An antibody Fv against an HxlR family transcriptional regulator

The binder covered a largely helical surface of an HxlR family transcriptional regulator from Bacteroidota, along with nearby strand and loop residues and the C-terminal tail. All structures and binding outcomes here were computed, not measured.

Target sequence: MQVVEIIMKEIKKRSGCPVSSSLDLFGDKWSLLIVRDLMYYKKCTYGDFLKSDEKIATNILAARLSTLEDAGIIVKLDHPESKVKFLYQLSEKGINLLPVLIEMYIWGEKYFMLSEHHIEFLKEIKKDKQAFIDKLTGKMKKAIVSK

Starting design: VH: DVQLQESGPSLVKPSQTLSLTCSVTGDFFFFDRWSWIRKFPGNRLEYMGYVMGFGITGYNPSLKSRISITRDTSKNQYYLDLNSVTTEDTATYYCANLEEDYWGQGTLVTVSA VL: DIVLTQSPATLSVTPGNSVSLSCRASQSVYPFLHWYQQKSHESPRLLIKYASTRESGIPSRFRGRGRGTRFRLSINSVETEDFGMYFCQQSVQRISTFGGGTKLEIK

In silico complex, binder last:
């Protein structure tokens, strides 16, 4: 039995550096916020992402969702209620961005003002960062819907 | 393991605010949806709404602006306030986390003059 | 909103026999359809998630199936502890809805 080859859209490389290659995928202002919204806020539709406080423009959102899907970071599912809407879900590759987002949060916490809600979140992380990452990763992996 | 327990009054007069507390023993996970669900005398279940970390909420449109769900992470608790109750709000109220299948024991609240 | 219609409302069965419970959605919800059991004086508990996946610890006599708008919960060889209420629930929307329930009772 032959392995079915998964066709992925080729991402243009600037160098062999993994940091550079990562920035080519999510080094813009929006891509990691979409990932955050999927992880933390349980947003899953195009309309959900438009409601984010950062106020992403529609053409930018569409382009970033397409890039993230082509890179295998998110998966697009048919929306049960509409043929023109989609549900988005993190892939396992996308879930593995959680440590990156946590480290960005910890770095930013040192230099920016936090609201009361972010102080609560920081307390959860400070208890045991790796345990928090493992727990949320496990929950997200259990929630992956395969069709 | 995680346990949920409802507390609050069992009798509320019409037009008053019904206020309930859910106490969570164990992991009150920041990114789960912590919900209130009620069962009416005819065994009909209604999902009322949820609260998450960052103060994120979602409410059943049938409850409009009558409902408020809040959380206090320092106490491992979250709360239901349902304003302007009528006899039609008589039900058993559950706190629940459907993502993990955690349920409280349920508390019967009767709305009666 | 998505309406879930369960039938029959009551199902009487002798222990040892098999039954099938219906849930129909007003619009497509697959795979975001789940089944709960609630016994007398107990809280609901999840039996089947995502139409057909048994929750951990649920006996294999419980089976879910369905696609689109039509779903069934089968119980092979009903045991005395199985009597109670059964609800379907959709999680397509952030605010879920439940079916009206089927009461499974001893014949």
């Amino acid at each position: 039995m032959q392995v079915v080859e998964i066709i992925m859209k080729e991402i243009k490389k600037r160098s062999g550096c993994p940091v550079s290659s990562s920035l080519d995928l999510f080094g813009d202002k929006w891509s990691l916020l979409i990932v955050r919204d999927l992880m933390y806020y349980k947003k899953c539709t195009y309309g959900d992402f438009l409601k984010s406080d950062e106020k992403i423009a529609t053409n930018i959102l569409a382009a970033r969702l397409s890039t993230l899907e082509d890179a295998g970071i998110i998966v697009k599912l048919d929306h049960p209620e509409s043929k023109v809407k989609f549900l988005y879900q993190l892939s396992e590759k996308g879930i593995n961005l959680l440590p990156v987002l946590i480290e960005m949060y910890i770095w930013g916490e040192k230099y920016f003002m936090l609201s009361e809600h972010h102080i609560e979140f920081l307390k959860e992380i400070k208890k045991d960062k790796q345990a928090f990452i493992d727990k949320l990763t496990g929950k997200m992996k259990k929630a992956i819907v395969s069709k | 393991d995680v346990q949920l327990q409802e507390s609050g009054p069992s009798l509320v007069k019409p037009s008053q605010t019904l206020s309930l507390t859910c106490s969570v023993t164990g992991d009150f996970f920041f990114f789960d949806r912590w919900s209130w669900i009620r069962k009416f005398p005819g065994n009909r279940l209604e999902y009322m709404g949820y609260v998450m970390g960052f103060g994120i909420t979602g409410y059943n449109p049938s409850l409009k602006s009558r409902i408020s769900i809040t959380r206090d992470t320092s106490k491992n608790q979250y709360y239901l306030d349902l304003n302007s109750v009528t006899t039609e709000d008589t039900a058993t109220y559950y706190c629940a986390n459907l993502e993990e299948d955690y349920w409280g024991q349920g508390t019967l609240v009767t709305v009666s003059a | 909103d998505i309406v879930l219609t369960q039938s029959p409302a009551t199902l009487s069965v002798t222990p040892g026999n098999s039954v099938s419970l219906s849930c129909r959605a007003s619009q497509s919800v697959y795979p975001f359809l789940h089944w709960y059991q609630q016994k007398s004086h107990e809280s609901p508990r999840l039996l089947i998630k995502y139409a057909s996946t048994r929750e951990s610890g649920i006996p294999s006599r419980f089976r879910g199936r369905g696609r689109g708008t039509r779903f069934r919960l089968s119980i092979n060889s009903v045991e005395t502890e199985d009597f109670g209420m059964y609800f379907c629930q959709q999680s397509v929307q952030r605010i879920s809805t439940f079916g009206g329930g089927t009461k499974l009772e001893i014949k």

Binder residues are marked HC (heavy chain) or LC (light chain) and numbered sequentially along each chain; unmarked residues are the target's. Each round was built on, and compared with, the best design so far, called the working design.

1. As long as F to I at HC position 54 was included, the binder was predicted to underperform the working design. In CDR-H2, HC F54 had nestled among Y41, H117, H118 and F121, whereas isoleucine reached only Y41. New salt bridges elsewhere apparently could not replace a flat ring among these aromatic side chains. Phenylalanine stayed.

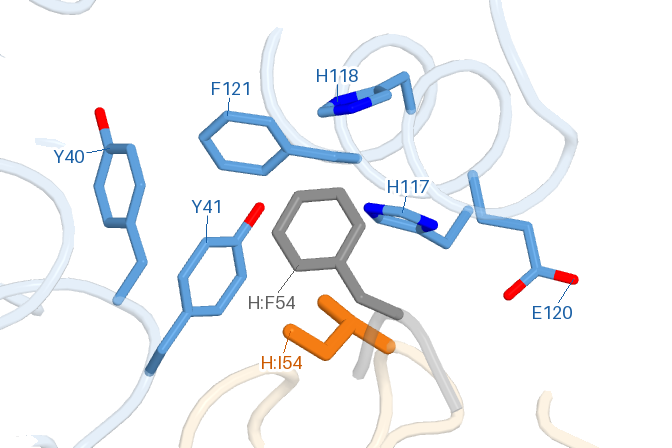
F to I at HC position 54 near Y41, H117, H118 and F121, with the old side chain gray, the new one orange and target residues blue. Throughout, dashed lines are the polar contacts of just the one model drawn; the text follows the consensus of the predictions, so the two can differ.

2. With F to Y at HC position 54, predicted engagement of the target waned. Tyrosine kept the same neighbours, so the contacts did not explain the decline; its hydroxyl may have been costly to bury. The mutation was dropped.

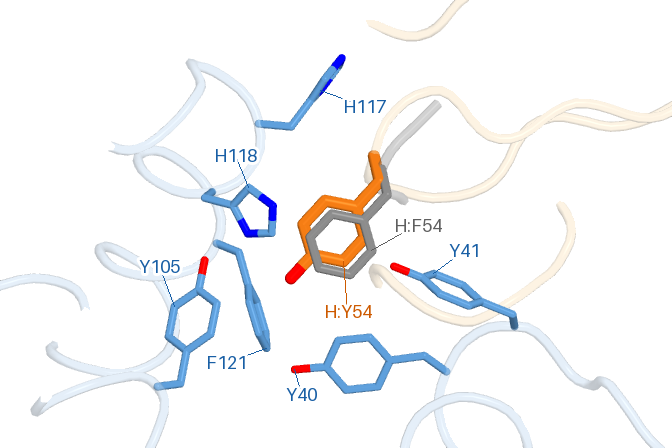
F to Y at HC position 54, with Y41, H117, H118 and F121.

3. All told, the variant with T to R at LC position 53 was predicted to bind more strongly. Threonine had made no lasting target contact from CDR-L2. The longer arginine hydrogen-bonded to the backbone of K142 and I144, plausibly securing the start of the tail, and LC P31 came to rest against V145. This became the working design.

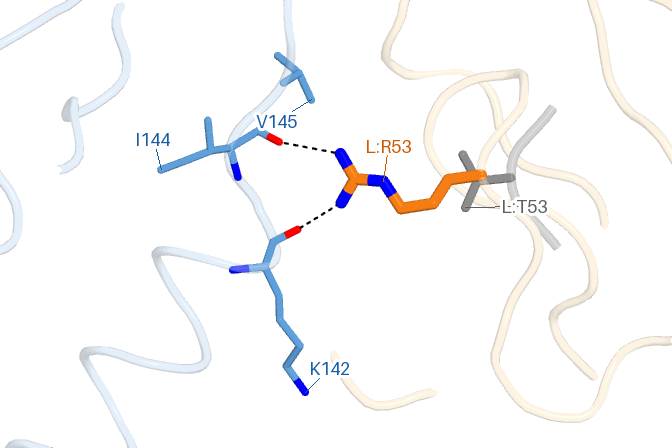
T to R at LC position 53, with K142, I144 and V145.

4. With F to L at HC position 31, the binder was predicted to outbind the working design. In CDR-H1, leucine kept phenylalanine's contacts with Y40, F121 and L136 and its backbone hydrogen bond to K42, giving up only F132. A smaller hydrophobic side chain perhaps sat in this pocket with less strain. The mutation was carried forward.

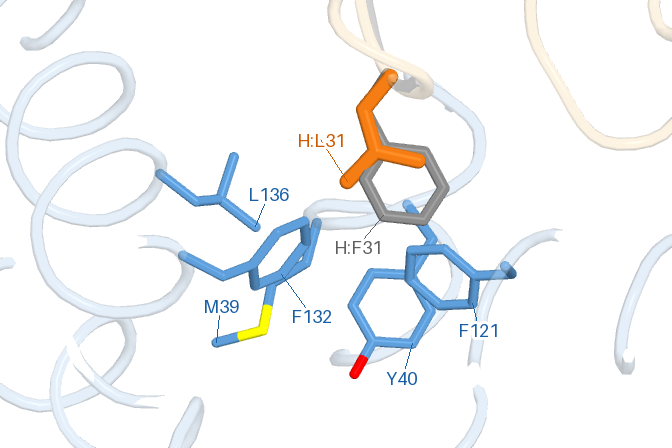
F to L at HC position 31, with Y40, F121, F132 and L136.

5. Four mutations came together: F to N at HC position 30, L to W at HC position 31, E to W at HC position 100 and V to T at LC position 29. Predicted engagement fell sharply. HC N30 traded contact with E120, F121 and E124 for a hydrogen bond to E124, HC W31 reached further to M39 and F132, and HC W100 lay against K139 and K142 without the former K139 salt bridge. LC T29 only grazed L87. The pose shifted, pulling HC F54 off Y41 and H118. Crowding and the lost charge pair were both plausible causes, and nothing was kept.

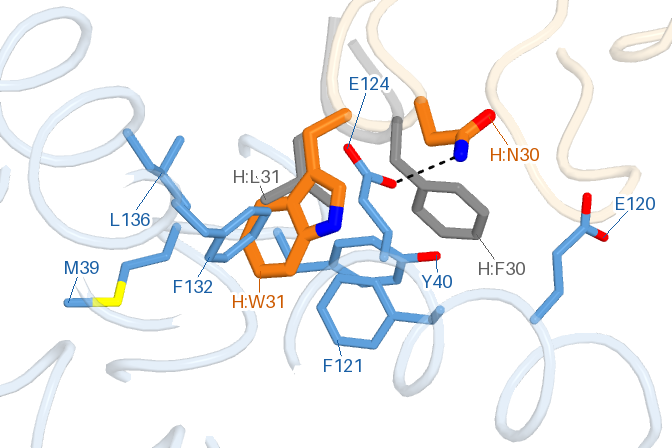
L to W at HC position 31 and F to N at HC position 30, with M39, Y40, F121, E124 and F132.

6. Overall, the variant with I to V at HC position 56 was predicted to bind more weakly. Both side chains touched Y41 from CDR-H2, but valine, one carbon shorter, probably covered less of the ring. Isoleucine was retained.

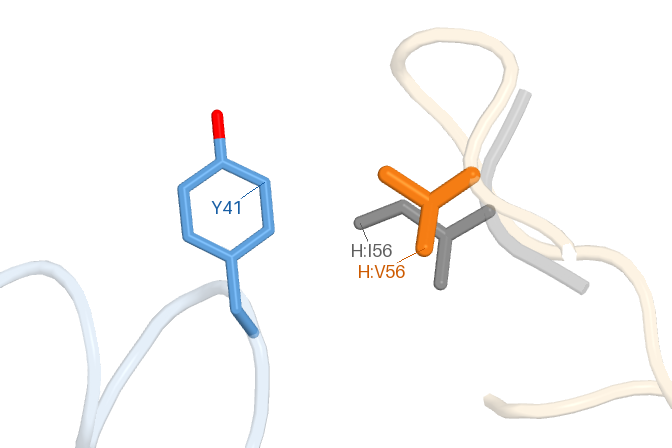
I to V at HC position 56, with Y41.

7. With F to Y at HC position 29, the binder was predicted to fall far short of the working design. HC F29 had sat among F132, L136 and the side chains of K135 and K139; the variant could not be placed reliably on the target. This largely nonpolar site may have had neither room nor a partner for a hydroxyl. The mutation was discarded.

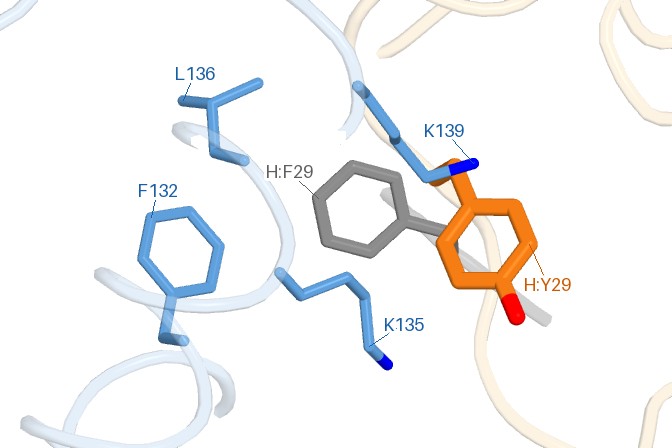
F to Y at HC position 29, laid onto the earlier design's pose, with F132, K135, L136 and K139.

8. After Y to F at LC position 30, predicted engagement persisted essentially unchanged. Neither ring held a stable target contact from CDR-L1, so the hydroxyl seemed to matter little here. The working design stood.

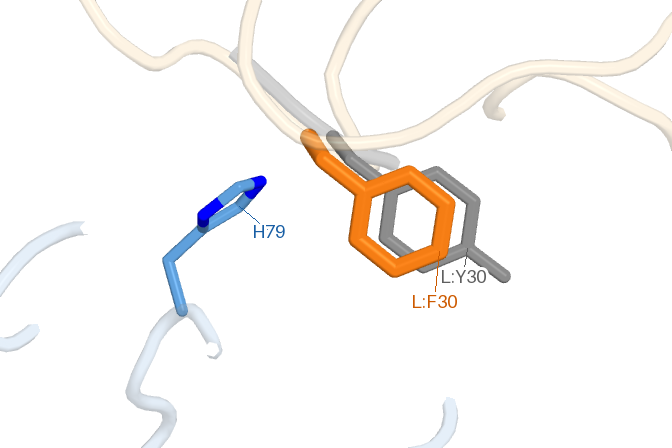
Y to F at LC position 30, with H79.

9. All told, the variant with E to D at HC position 100 was predicted to bind about as before. The shorter acid preserved the salt bridge from CDR-H3 to K139, suggesting that the flexible lysine could meet either length. Glutamate stayed.

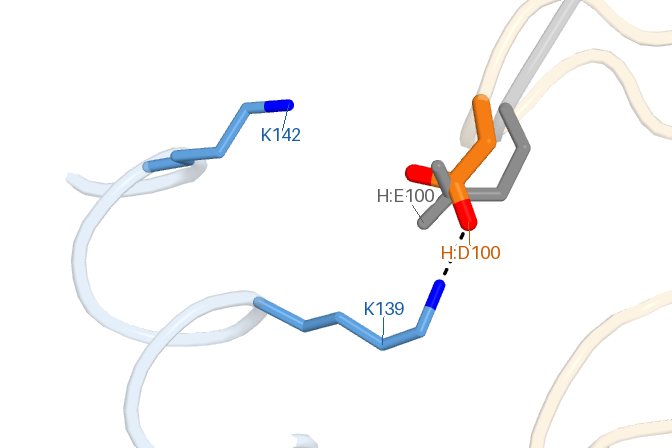
E to D at HC position 100, with K139 and K142.

10. As long as F to S at HC position 30 was included, the binder was predicted to track the working design closely. The ring had rested against E120, F121 and E124; serine instead hydrogen-bonded to E124 through both side chain and backbone. HC R71 gained a salt bridge with E120, while HC F54 lost H117. Polar bonds seemed to offset lost packing at this acidic edge. The mutation was not adopted.

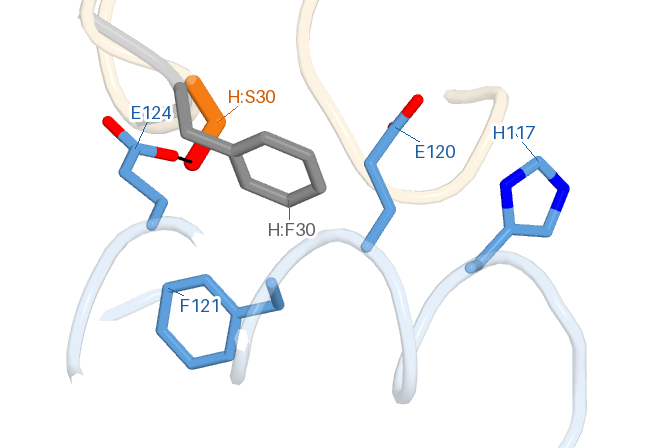
F to S at HC position 30, with H117, E120, F121 and E124.

11. With L to Y at HC position 31, predicted engagement dropped steeply. Tyrosine kept all of leucine's contacts and added F132, much as phenylalanine had. Touching more of the pocket did not help, probably because it brought both bulk and a polar hydroxyl into a tight hydrophobic space. Leucine remained.

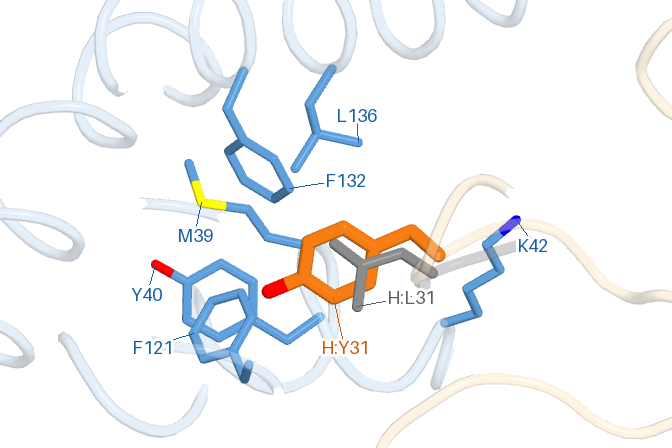
L to Y at HC position 31, with Y40, F121, F132 and L136.

12. On balance, the variant with P to M at LC position 31 was predicted to bind much the same. Proline had leaned on V145, whereas methionine merely brushed S146. Neighbouring LC Y30 picked up L77, D78 and H79, which may have compensated. The working design was unchanged.

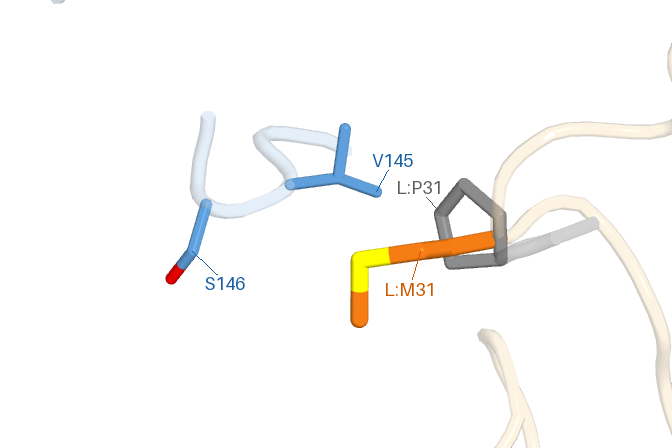
P to M at LC position 31, with V145 and S146.

13. With L to H at position 31, D to Y at position 32, F to Q at position 54 and I to V at position 56, all in HC, the binder was predicted to underperform the working design badly. No dependable pose emerged. The set put polar side chains at two hydrophobic sites, removed an acid that had paired with K139 and repeated the shortening from round 6. Their shares in the loss could not be separated, and all were dropped.

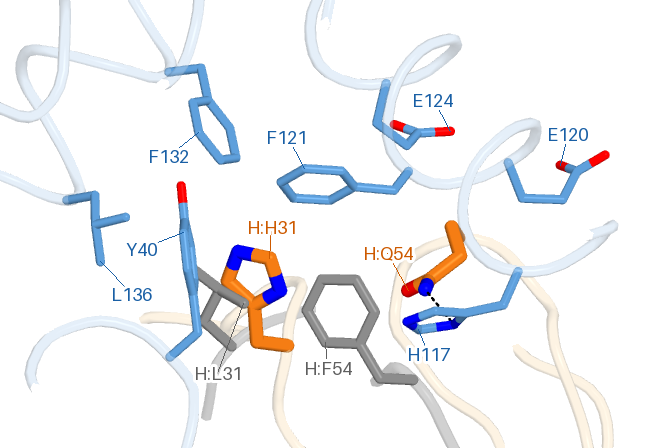
L to H at HC position 31 and F to Q at HC position 54, with Y40, H117, F121, F132 and L136.

14. This round combined D to E at HC position 27, F to L at HC position 29, D to N at HC position 32 and R to S at LC position 53. Predicted engagement weakened greatly, and the binder's placement became uncertain. The original residues had supplied salt bridges to K135 and K139, a ring beside F132 and L136, and hydrogen bonds to the tail. Disturbing these together may have loosened the hold on this helix and its end. None was kept.

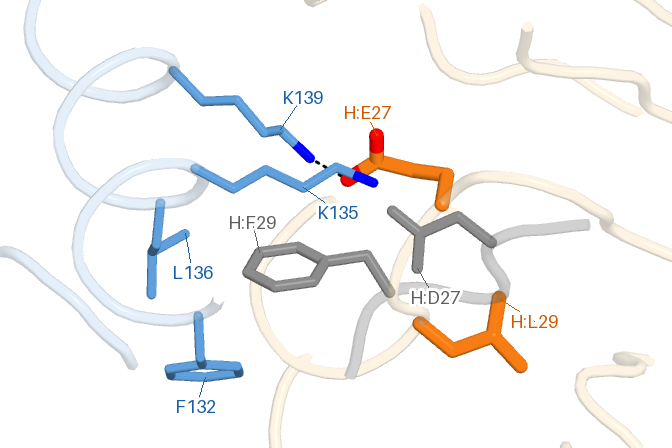
F to L at HC position 29 and D to E at HC position 27, with F132, K135, L136 and K139.

15. All told, the variant with R to Y at HC position 33, Y to F at LC position 30, P to V at LC position 31 and Q to D at LC position 93 was predicted to bind more strongly. HC R33 had lain against K42, like charge beside like; tyrosine instead met Y41 and hydrogen-bonded to its backbone. LC F30 now reached L77, V145 and K147, LC V31 kept the V145 contact, and LC D93, like the glutamine before it, stayed clear of the target. The salt bridge from HC E99 to K42 was lost. Relieved repulsion and better cover of the tail could both have helped, but no single mutation could be credited, and LC F30 alone had been neutral. All four entered the working design.

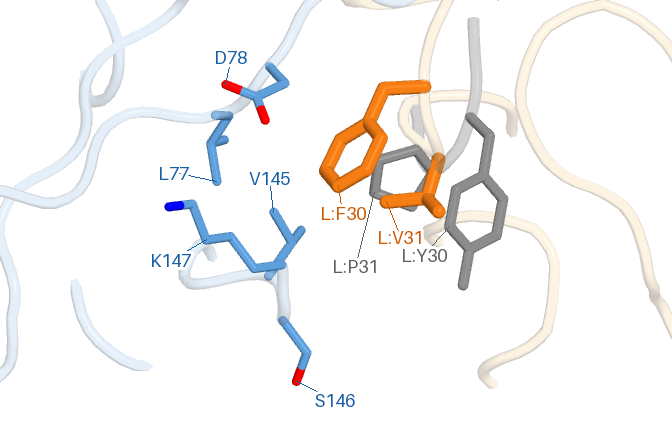
Y to F at LC position 30 and P to V at LC position 31, with L77, V145 and K147.

16. With D to S at HC position 27, F to I at HC position 30, Y to R at LC position 50 and S to N at LC position 91, the binder was predicted to trail the working design. HC S27 reduced the K135 salt bridge to a hydrogen bond, and HC I30 exchanged E120 for F132 while keeping F121. LC R50 bonded to the backbone of K142 and A143 where tyrosine had covered A143 and V145, and LC N91 kept the backbone bond to K43. HC Y33 also lost Y41, and LC F30 lost V145. The new bonds apparently did not repay these losses, and the set was dropped.

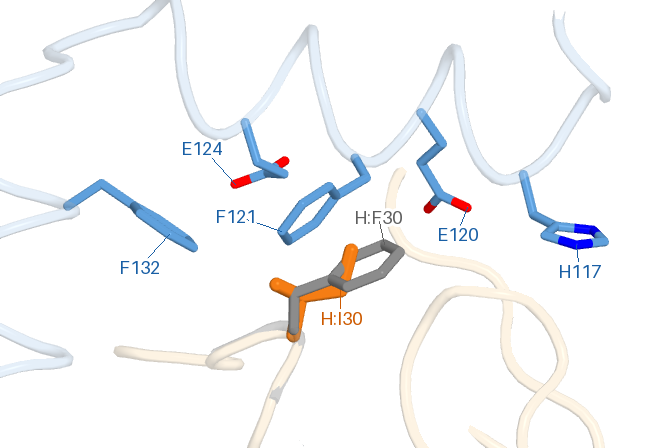
F to I at HC position 30, with E120, F121 and F132.

17. After Y to E at LC position 50, predicted engagement declined. The CDR-L2 tyrosine had covered A143 and V145, which glutamate hardly reached, and LC F30 slipped off V145 and K147. A carboxylate was probably a poor match for this nonpolar patch, despite the lysines nearby. Tyrosine stayed.

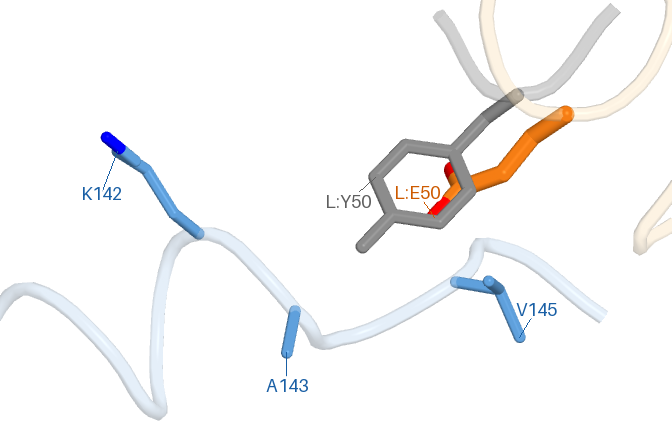
Y to E at LC position 50, with K142, A143 and V145.

The best design overall came from round 15. It carried HC L31 and Y33 with LC F30, V31, R53 and D93, had a confidently modelled interface, and was predicted to bind far more strongly than the starting design.

Final design: VH: DVQLQESGPSLVKPSQTLSLTCSVTGDFFFLDYWSWIRKFPGNRLEYMGYVMGFGITGYNPSLKSRISITRDTSKNQYYLDLNSVTTEDTATYYCANLEEDYWGQGTLVTVSA VL: DIVLTQSPATLSVTPGNSVSLSCRASQSVFVFLHWYQQKSHESPRLLIKYASRRESGIPSRFRGRGRGTRFRLSINSVETEDFGMYFCQQSVDRISTFGGGTKLEIK

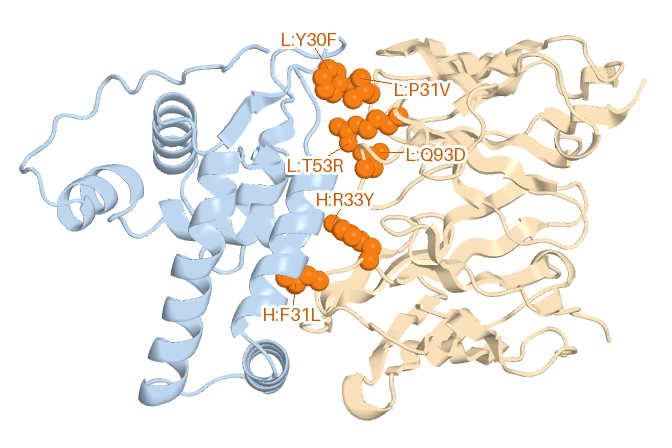
The final complex, with the target pale blue, the binder pale orange and side chains that differ from the start as orange spheres.

The predictions favored closely fitted hydrophobic side chains at the centre: phenylalanine at HC 29 against F132 and L136, leucine at HC 31 against Y40, F121 and L136, phenylalanine at HC 54 against H117, H118 and F121, and isoleucine at HC 56 against Y41. They disfavored tyrosine at HC 29, 31 or 54, a ring in place of leucine at HC 31, and the smaller replacements tried at HC 54 and 56.

Around that centre, the favored designs kept acids at HC 27, 32 and 100 facing K135 and K139, although none was removed on its own. Either acid served at HC 100, and HC 30 tolerated serine. Along the tail, the predictions favored arginine at LC 53 for the backbone of K142 and I144, and tyrosine rather than an acid at LC 50 over A143 and V145. Tyrosine at HC 33 beside Y41 and hydrophobic residues at LC 30 and 31 around V145 were favored only as parts of a combined change.